The binder covers a varied stretch of RNA pyrophosphohydrolase from Anaerolineae: a largely hydrophobic N-terminal helix, the neighboring strands and loops, and a cluster of acidic side chains. It is a 78-residue minibinder with three helices. All effects on binding described here are estimated from computed structures, and none has been tested by experiment.

Target sequence: MLRLLYLAYNLYIFIFRPVTVGVRVILAKEGRVLLVRHTYREGWHLPGGGIQRRETVETAARREVREEAGAEVGKVQLVGVYSNLEGYASGHNILFASEDFEIVGKPDREIAEARFFARDELPPDMFAGHRRKAEEYLDGEIPSNTGAW

Starting binder sequence: MSADERLAKALAKKLRDDPKAFHALLEFFLELKEAHVKAEYKKRGLPFDPDSYAELKDFYRGQVRAILKDFIRENLGQ

The two are predicted to dock like this:
């Protein structure tokens, strides 16, 4: 199989795919949540990202927190699946949470900063869906394991 | 090793080792995705709001990143 053609094919499919799924992780400890900011994009957000081939959604969540936060997670909980249905396309966020983790290394080079924020210190440039879920989790008020992002 | 294999490994090494190259390629495909999304909104008579799209764009960034990381891993090992 031609390796370069396979890459081009996967990127082509991505462009036209109307429905996508990804993972996000709330790493919370002592009323604080870990957020990350990329070197080349705006806004603070929960660690997370796309699901690579041949990994479970839990494995993807663990990999993303290691890559973006330098964290190793022990016990992790599936919180739910939450959907962004604006307009033509749909994005489904599989949300995990953990209070059982340790910072064991550095984030990937693409991450400008990973930092803990208290509930009342969540940054104003945090993405709205990420803010909403972080607030709901910290307040003990996530209403359902499915719904809107 | 075939020529395709050599070129794929060279590209994978470039993407692994040069953050500017990785970012440029990632942003290129994000712009293509956005152009497609805009065209689909227009076809359906839906308004396109860049501020509303920003969070969905970040979600799509994760998807492209995963594709590129898969490529790097499969061609250079773990």
């Amino acid at each position: 199989m031609l390796r370069l053609l396979y890459l081009a094919y996967n990127l082509y499919i991505f462009i036209f795919r109307p429905v996508t799924v990804g993972v996000r992780v709330i790493l919370a400890k002592e009323g604080r949540v870990l957020l990350v900011r990329h070197t080349y994009r705006e806004g603070w957000h929960l660690p997370g990202g796309g699901i690579q081939r041949r990994e479970t959604v839990e494995t993807a969540a663990r990999r993303e927190v290691r890559e973006e936060a330098g964290a190793e997670v022990g016990k992790v909980q599936l919180v739910g699946v939450y959907s962004n249905l604006e307009g033509y396309a749909s994005g489904h966020n599989i949300l995990f949470a953990s209070e059982d983790f340790e910072i064991v290394g550095k984030p990937d080079r693409e991450i400008a900063e990973a930092r803990f924020f208290a509930r009342d210190e969540l940054p104003p440039d945090m993405f709205a869906g990420h803010r909403r879920k972080a607030e709901e989790y910290l307040d003990g008020e996530i209403p359902s394991n499915t719904g809107a992002w | 090793m075939s020529a395709d294999e050599r070129l794929a490994k060279a590209l994978a090494k470039k993407l692994r080792d040069d953050p500017k190259a990785f970012h440029a390629l990632l942003e290129f495909f994000l712009e293509l995705k956005e152009a497609h999304v805009k065209a689909e909104y227009k076809k359906r008579g839906l308004p396109f709001d860049p501020d509303s799209y920003a969070e969905l764009k970040d979600f799509y960034r994760g998807q492209v990143r995963a594709i590129l990381k898969d490529f790097i891993r499969e061609n250079l090992g773990q």

Each design mutates the running best, initially the starting binder, and is compared with it. Target residues are labelled as such, and all others belong to the binder.

What does H36N/E40Q/I67A do to the starting binder?

Prediction: It ranks far lower, and the binder cannot be placed reliably. Originally, H36 and E40 in helix 2 rest against target I15, F16 and Y88, while I67 in helix 3 meets target N10, L11 and F14. Smaller side chains at 36 and 67 may loosen this packing, but no single mutation can be blamed.

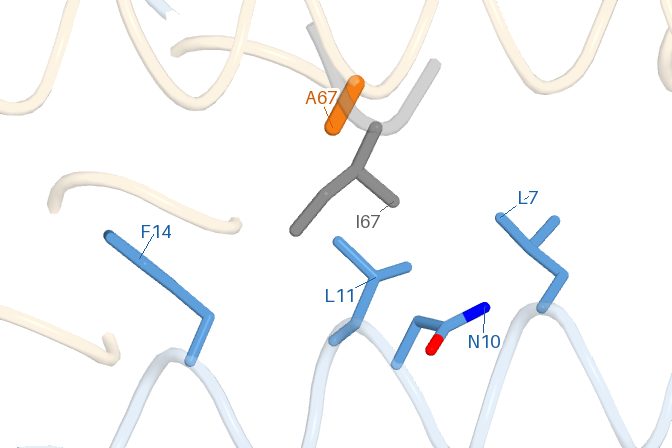
I67A is laid onto the earlier pose, with the old side chain gray, the new one orange and target L7, N10, L11 and F14 blue. Here and below, any dashes link polar atoms that lie close in one sampled model; the text follows the consensus of the predictions, so the two can differ.

How does A54T/G62K/K69V in helix 3 fare?

Prediction: It is expected to diminish binding greatly, leaving the binder's position uncertain. A54 only grazes target F127, but G62 makes a backbone hydrogen bond with target G50, and K69 forms salt bridges with target D108 and E110. Lysine could crowd that close backbone approach, and valine cannot pair with acids.

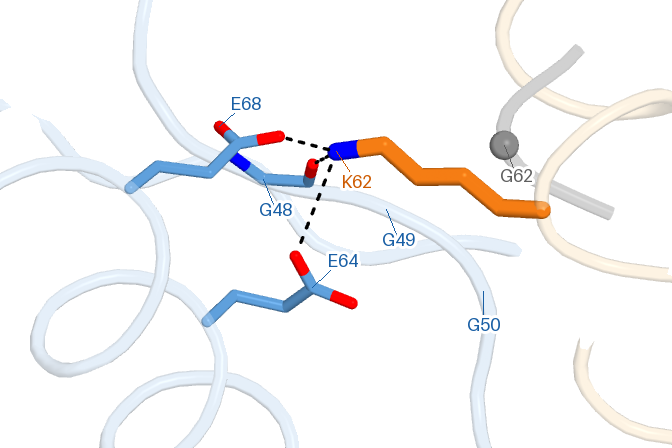
G62K is shown with target G48, G49, G50, E64 and E68.

What follows from A8M/L32I/K33F?

Prediction: The combination is predicted to be very damaging, and no dependable complex emerges. Beforehand, A8 lies against target R3 and L4, L32 touches target I15, and K33 hydrogen-bonds to the target backbone at F14, I15 and R17. Phenylalanine cannot donate those bonds, though the other mutations may contribute.

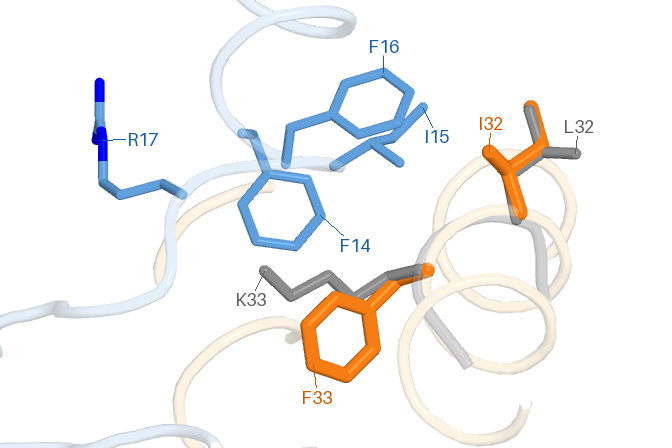
K33F and L32I are overlaid on the earlier pose beside target F14, I15, F16 and R17.

What is the effect of F22Y in helix 2?

Prediction: This mutation is predicted to boost binding, and the design becomes the running best. F22 simply leans on target E110, whereas tyrosine hydrogen-bonds to it, and binder R65 gains packing against the same glutamate. The added hydroxyl probably suits an acidic neighbor better than a bare ring does.

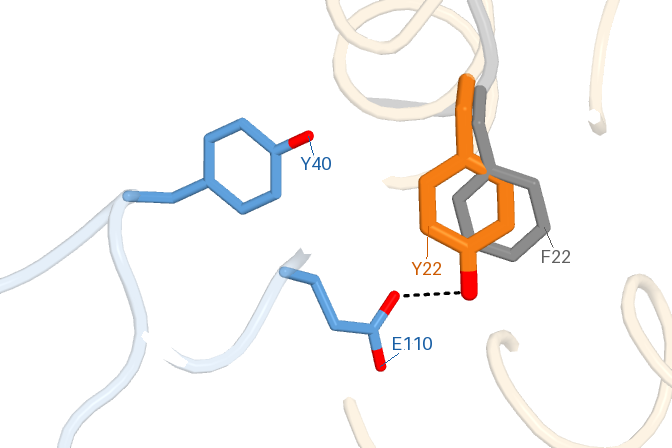
F22Y appears with target Y40 and E110.

How does V64L in helix 3 compare?

Prediction: It is predicted to be tolerated, ranking about the same, and is not carried forward. Both valine and leucine contact target F14, which suggests room for either. Elsewhere, R65 loses its salt bridge to target D108 but also moves away from the like charge of target R63.

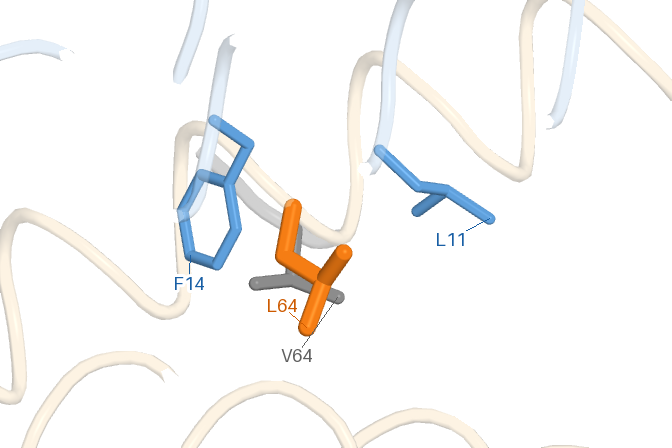
V64L is drawn beside target L11 and F14.

Where does H23S/R65V/F71L rank?

Prediction: It ranks far below the running best. Serine gives up the contact of H23 with target Y40, and leucine at 71 keeps target L7 but loses target L4. Valine abandons the salt bridges from R65 to target E64, E67, D108 and E110. Losing that charge pairing is a plausible cost, although this design does not isolate it.

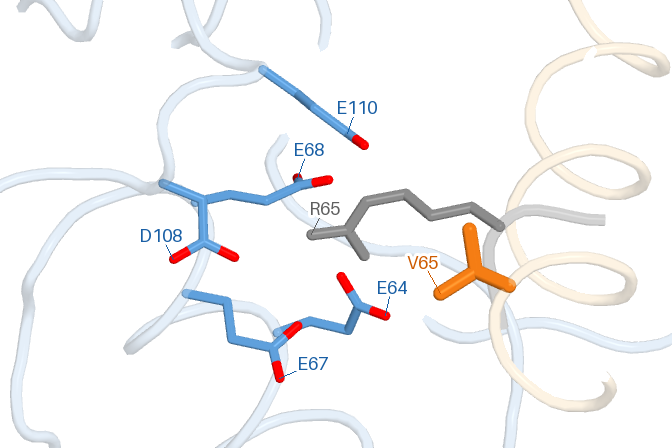
R65V is shown with target E64, E67, E68, D108 and E110.

What happens with Y60E in helix 3?

Prediction: This single mutation is predicted to diminish binding sharply. Glutamate still touches target F14, as tyrosine does, but it sets a charge against a hydrophobic ring. The likely penalty is partial burial of that charge together with lost aromatic surface. Binder D70 also loses a salt bridge with target R53.

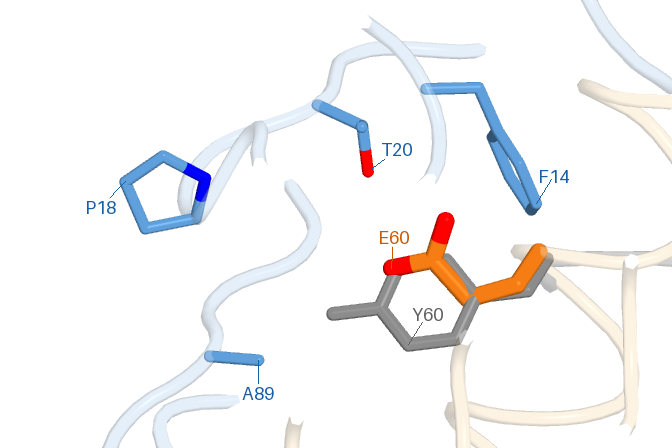
Y60E appears among target F14, P18, T20 and A89.

How does the binder respond to H36V/I67L/F71Y?

Prediction: The design ranks much lower. V36 retains the histidine's contacts with target I15 and F16, but position 67 loses target L11 and position 71 loses target L4. Binder D4 also drops its hydrogen bond to the backbone of target L4. Together the mutations seem to weaken the fit along the target's N-terminal helix.

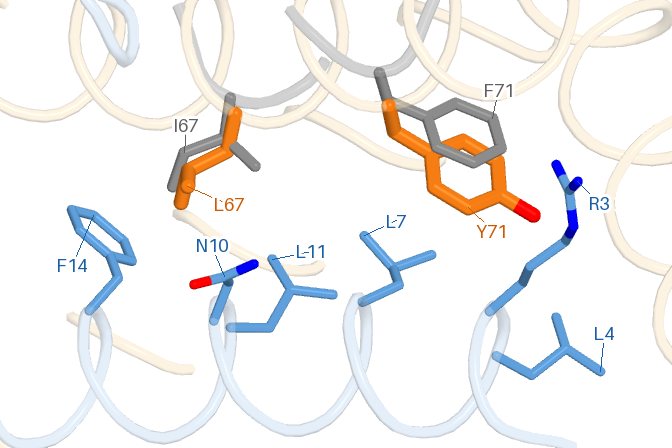
I67L and F71Y are drawn with target L4, L7, N10, L11 and F14.

What does R44K in helix 2 bring?

Prediction: It ranks lower and is set aside. Lysine preserves both the positive charge and the contact with target Y88, so the local contacts do not explain the drop. Farther away, binder K9 approaches the like-charged target R3.

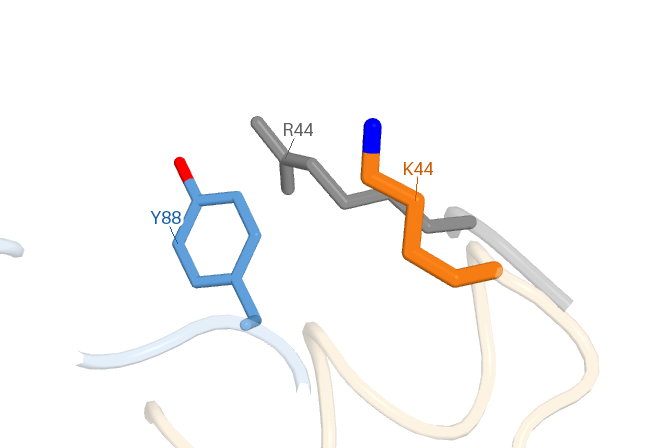
R44K is shown next to target Y88.

What comes of R65E/F71W/R73N?

Prediction: These mutations are predicted to be highly damaging. Tryptophan keeps target L4 and L7 and adds a hydrogen bond to the backbone of target R3. However, N73 loses the bond to target Q52, and E65 loses all the arginine's salt bridges. The target's acidic cluster probably repels glutamate, and the new tryptophan contacts do not rescue the design.

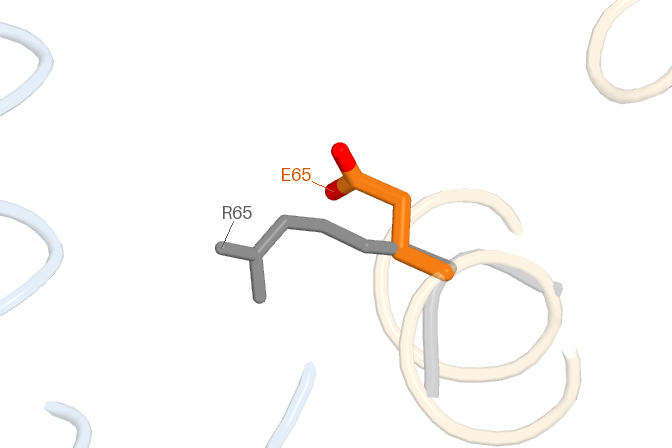
R65E is shown with the old binder laid onto the new pose.

How does G62Q fare?

Prediction: It is expected to diminish binding greatly. Glutamine touches target G49, but the glycine's backbone hydrogen bond to target G50 disappears. E55 also loses packing with target F127, and F59 with target V21. A long side chain here probably pushes helix 3 away, which would also fit the earlier design containing G62K.

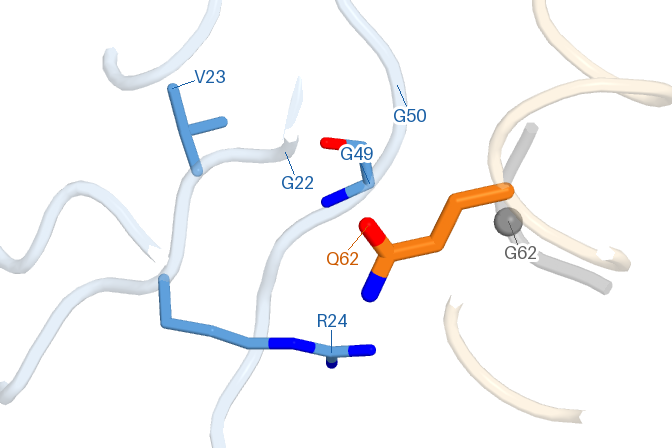
G62Q appears with target G22, V23, R24, G49 and G50.

What is the effect of K33I?

Prediction: The design ranks far lower, with no trustworthy placement of the binder. Lysine's hydrocarbon stem lies along target F14 and I15 while its amino group bonds to the backbone at the end of that target helix. Isoleucine offers only hydrocarbon, which suggests that the polar tip helps anchor the binder.

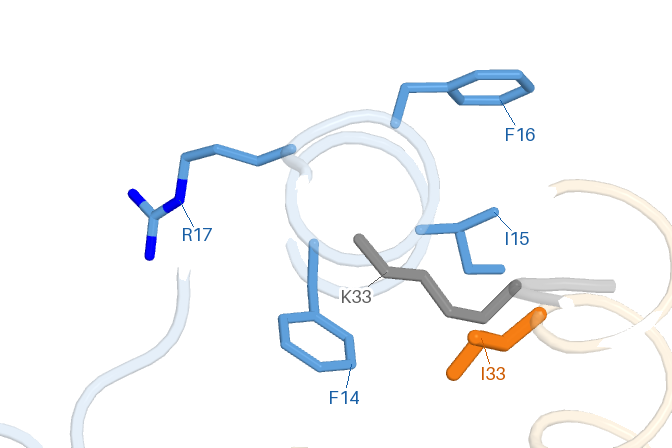
K33I is drawn beside target F14, I15, F16 and R17.

Where does Y22Q/K33Y/D58P stand?

Prediction: It is predicted to be severely damaging, and the modelled complex is too uncertain to read. The mutations remove the tyrosine bonded to target E110, the lysine capping the target helix, and the aspartate paired with target R24 and R41. Proline may also distort helix 3. Any of these could contribute.

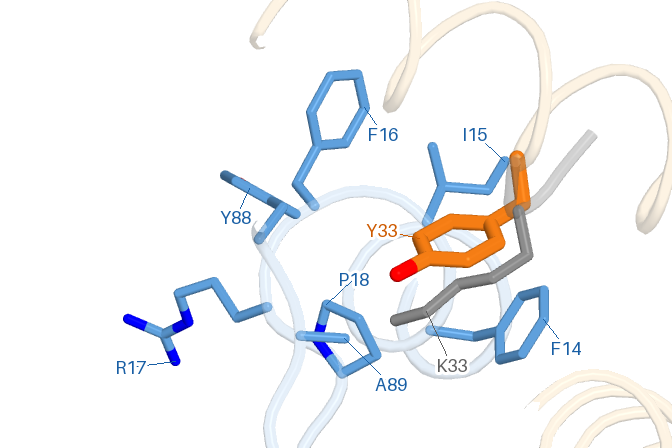
K33Y is shown with target F14 through P18, Y88 and A89.

What happens with A8E/K33E/F59M?

Prediction: This design also ranks far lower. E8 gains hydrogen bonds to the target backbone from M1 to L4, but D4 loses its own bonds there. E33 still lies against target F14 and I15 without the lysine's hydrogen bonds, and M59 loses the phenylalanine's contacts with target V21 and G22. The result is consistent with position 33 needing a donor, though the causes are mixed.

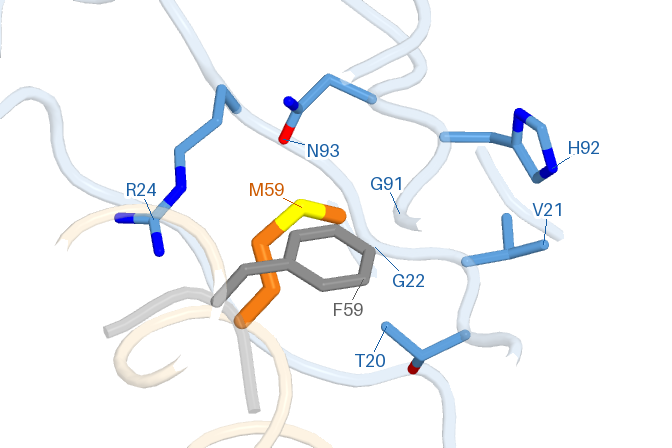
F59M appears among target T20, V21, G22, G91, H92 and N93.

What does F71H in helix 3 do?

Prediction: It is predicted to be advantageous and joins F22Y in the running best. Histidine keeps target L7 and loses target L4, which alone does not explain a gain. The benefit may come from adjustments elsewhere: V37 reaches target Y88, E55 meets target H130, and D70 bonds to the backbone of target R53.

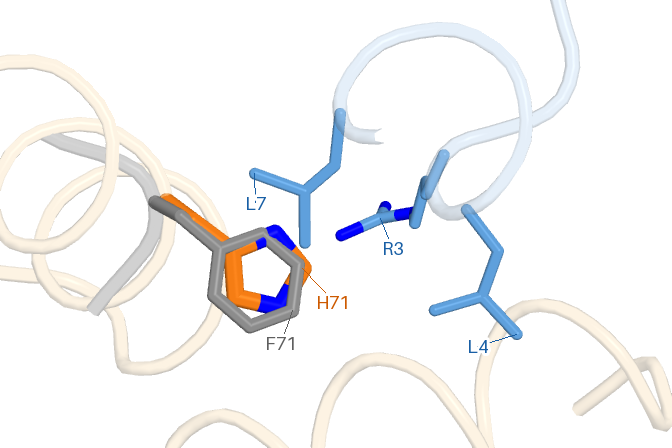
F71H is drawn with target R3, L4 and L7.

How does L32A/H71F/N75E compare?

Prediction: It ranks lower than the running best. A32 still touches target I15, F71 still touches target L7, and E75 replaces a hydrogen bond to target R3 with a salt bridge. Yet the V37, E55 and D70 contacts that arrived with H71 vanish, so undoing that mutation may outweigh the new charge pair.

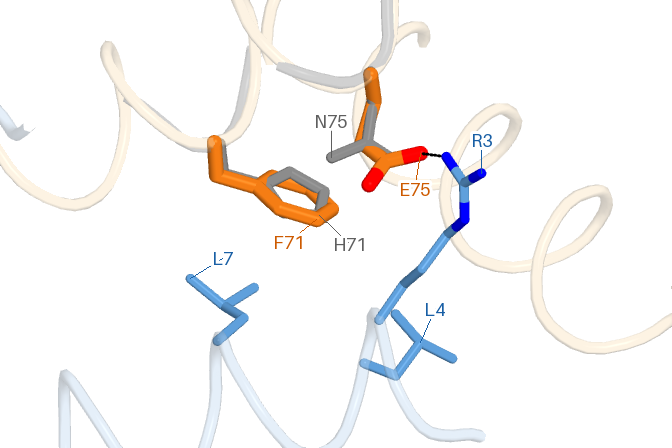
H71F and N75E are shown beside target R3, L4 and L7.

What follows from H23N/Y60F/H71F?

Prediction: The set is predicted to diminish binding greatly. F60 adds target T20 to its contact with target F14, and F71 regains target L4. Meanwhile N23 lets go of target Y40, and P19 separates from target R109. Those losses or the removal of H71 may be responsible, but their shares cannot be separated.

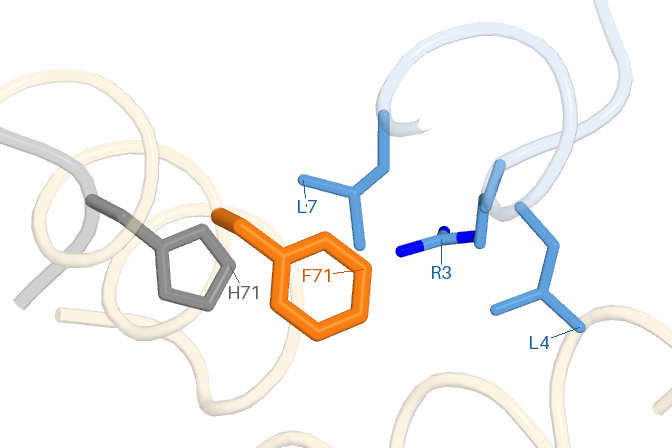
H71F appears with target R3, L4 and L7.

What comes of F59E/Y60F/V64L in helix 3?

Prediction: It is predicted to boost binding, and all three mutations enter the running best. Position 59 trades broad packing on the target strands for hydrogen bonds to target N84 and N93. F60 extends beyond target F14 to target P18, T20 and A89, while L64 stays against target F14. Since V64L was neutral in an earlier design, the gain plausibly comes from polar pairing at 59, hydrophobic packing at 60, or both.

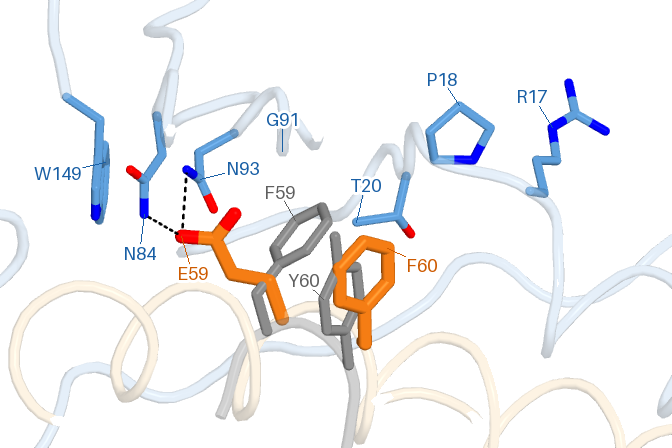
F59E and Y60F are drawn with target P18, T20, N84, G91 and N93.

How does R73V in helix 3 fare?

Prediction: It ranks far lower and is not kept. Despite the nearby positive charge of target R54, arginine hydrogen-bonds to target Q52 and the backbone of target R53. Valine makes no lasting contact, and binder E74 loses its salt bridge to target R54. Holding this loop appears to take a long, polar side chain.

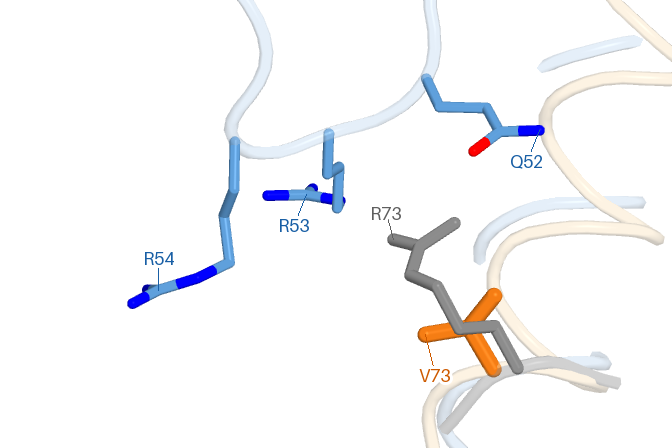
R73V is shown beside target Q52, R53 and R54.

The overall best design carries F22Y/F59E/Y60F/V64L/F71H. It ranks far higher than the starting binder, and its interface is modelled with confidence.

Final binder sequence: MSADERLAKALAKKLRDDPKAYHALLEFFLELKEAHVKAEYKKRGLPFDPDSYAELKDEFRGQLRAILKDHIRENLGQ

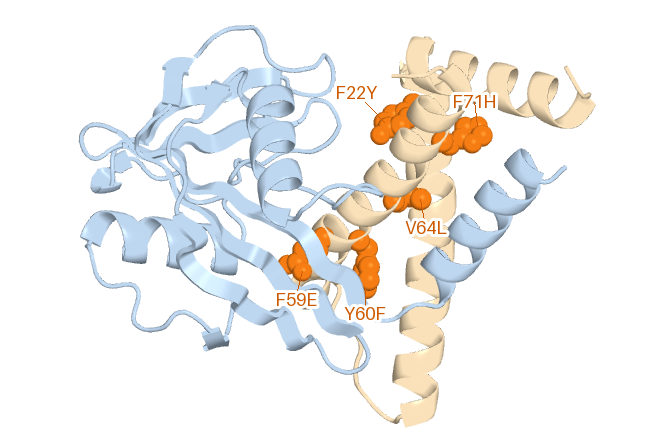
The whole final complex shows the target in pale blue and the binder in pale orange, with side chains that differ from the start as orange spheres.

For this target, the predictions favor a hydrophobic face against the N-terminal helix, secured by specific polar contacts. Single mutations give the clearest guidance: lysine at 33 to bond with the end of that helix, glycine at 62 for a close approach, and arginine at 73 to reach the loop around target Q52. They also favor tyrosine at 22 beside target E110, histidine over phenylalanine at 71, arginine over lysine at 44, and an aromatic ring over an acid at 60. Either valine or leucine suits 64.

Combined mutations lend less certain support to arginine at 65 facing the acidic cluster, histidine at 23 against target Y40, isoleucine at 67, and glutamate at 59 alongside phenylalanine at 60. The predictions disfavor long side chains at 62, a charge beside target F14 at 60, and branched hydrophobic replacements for K33 or R73. Removing or reversing the positive charge at 65 is probably best avoided as well.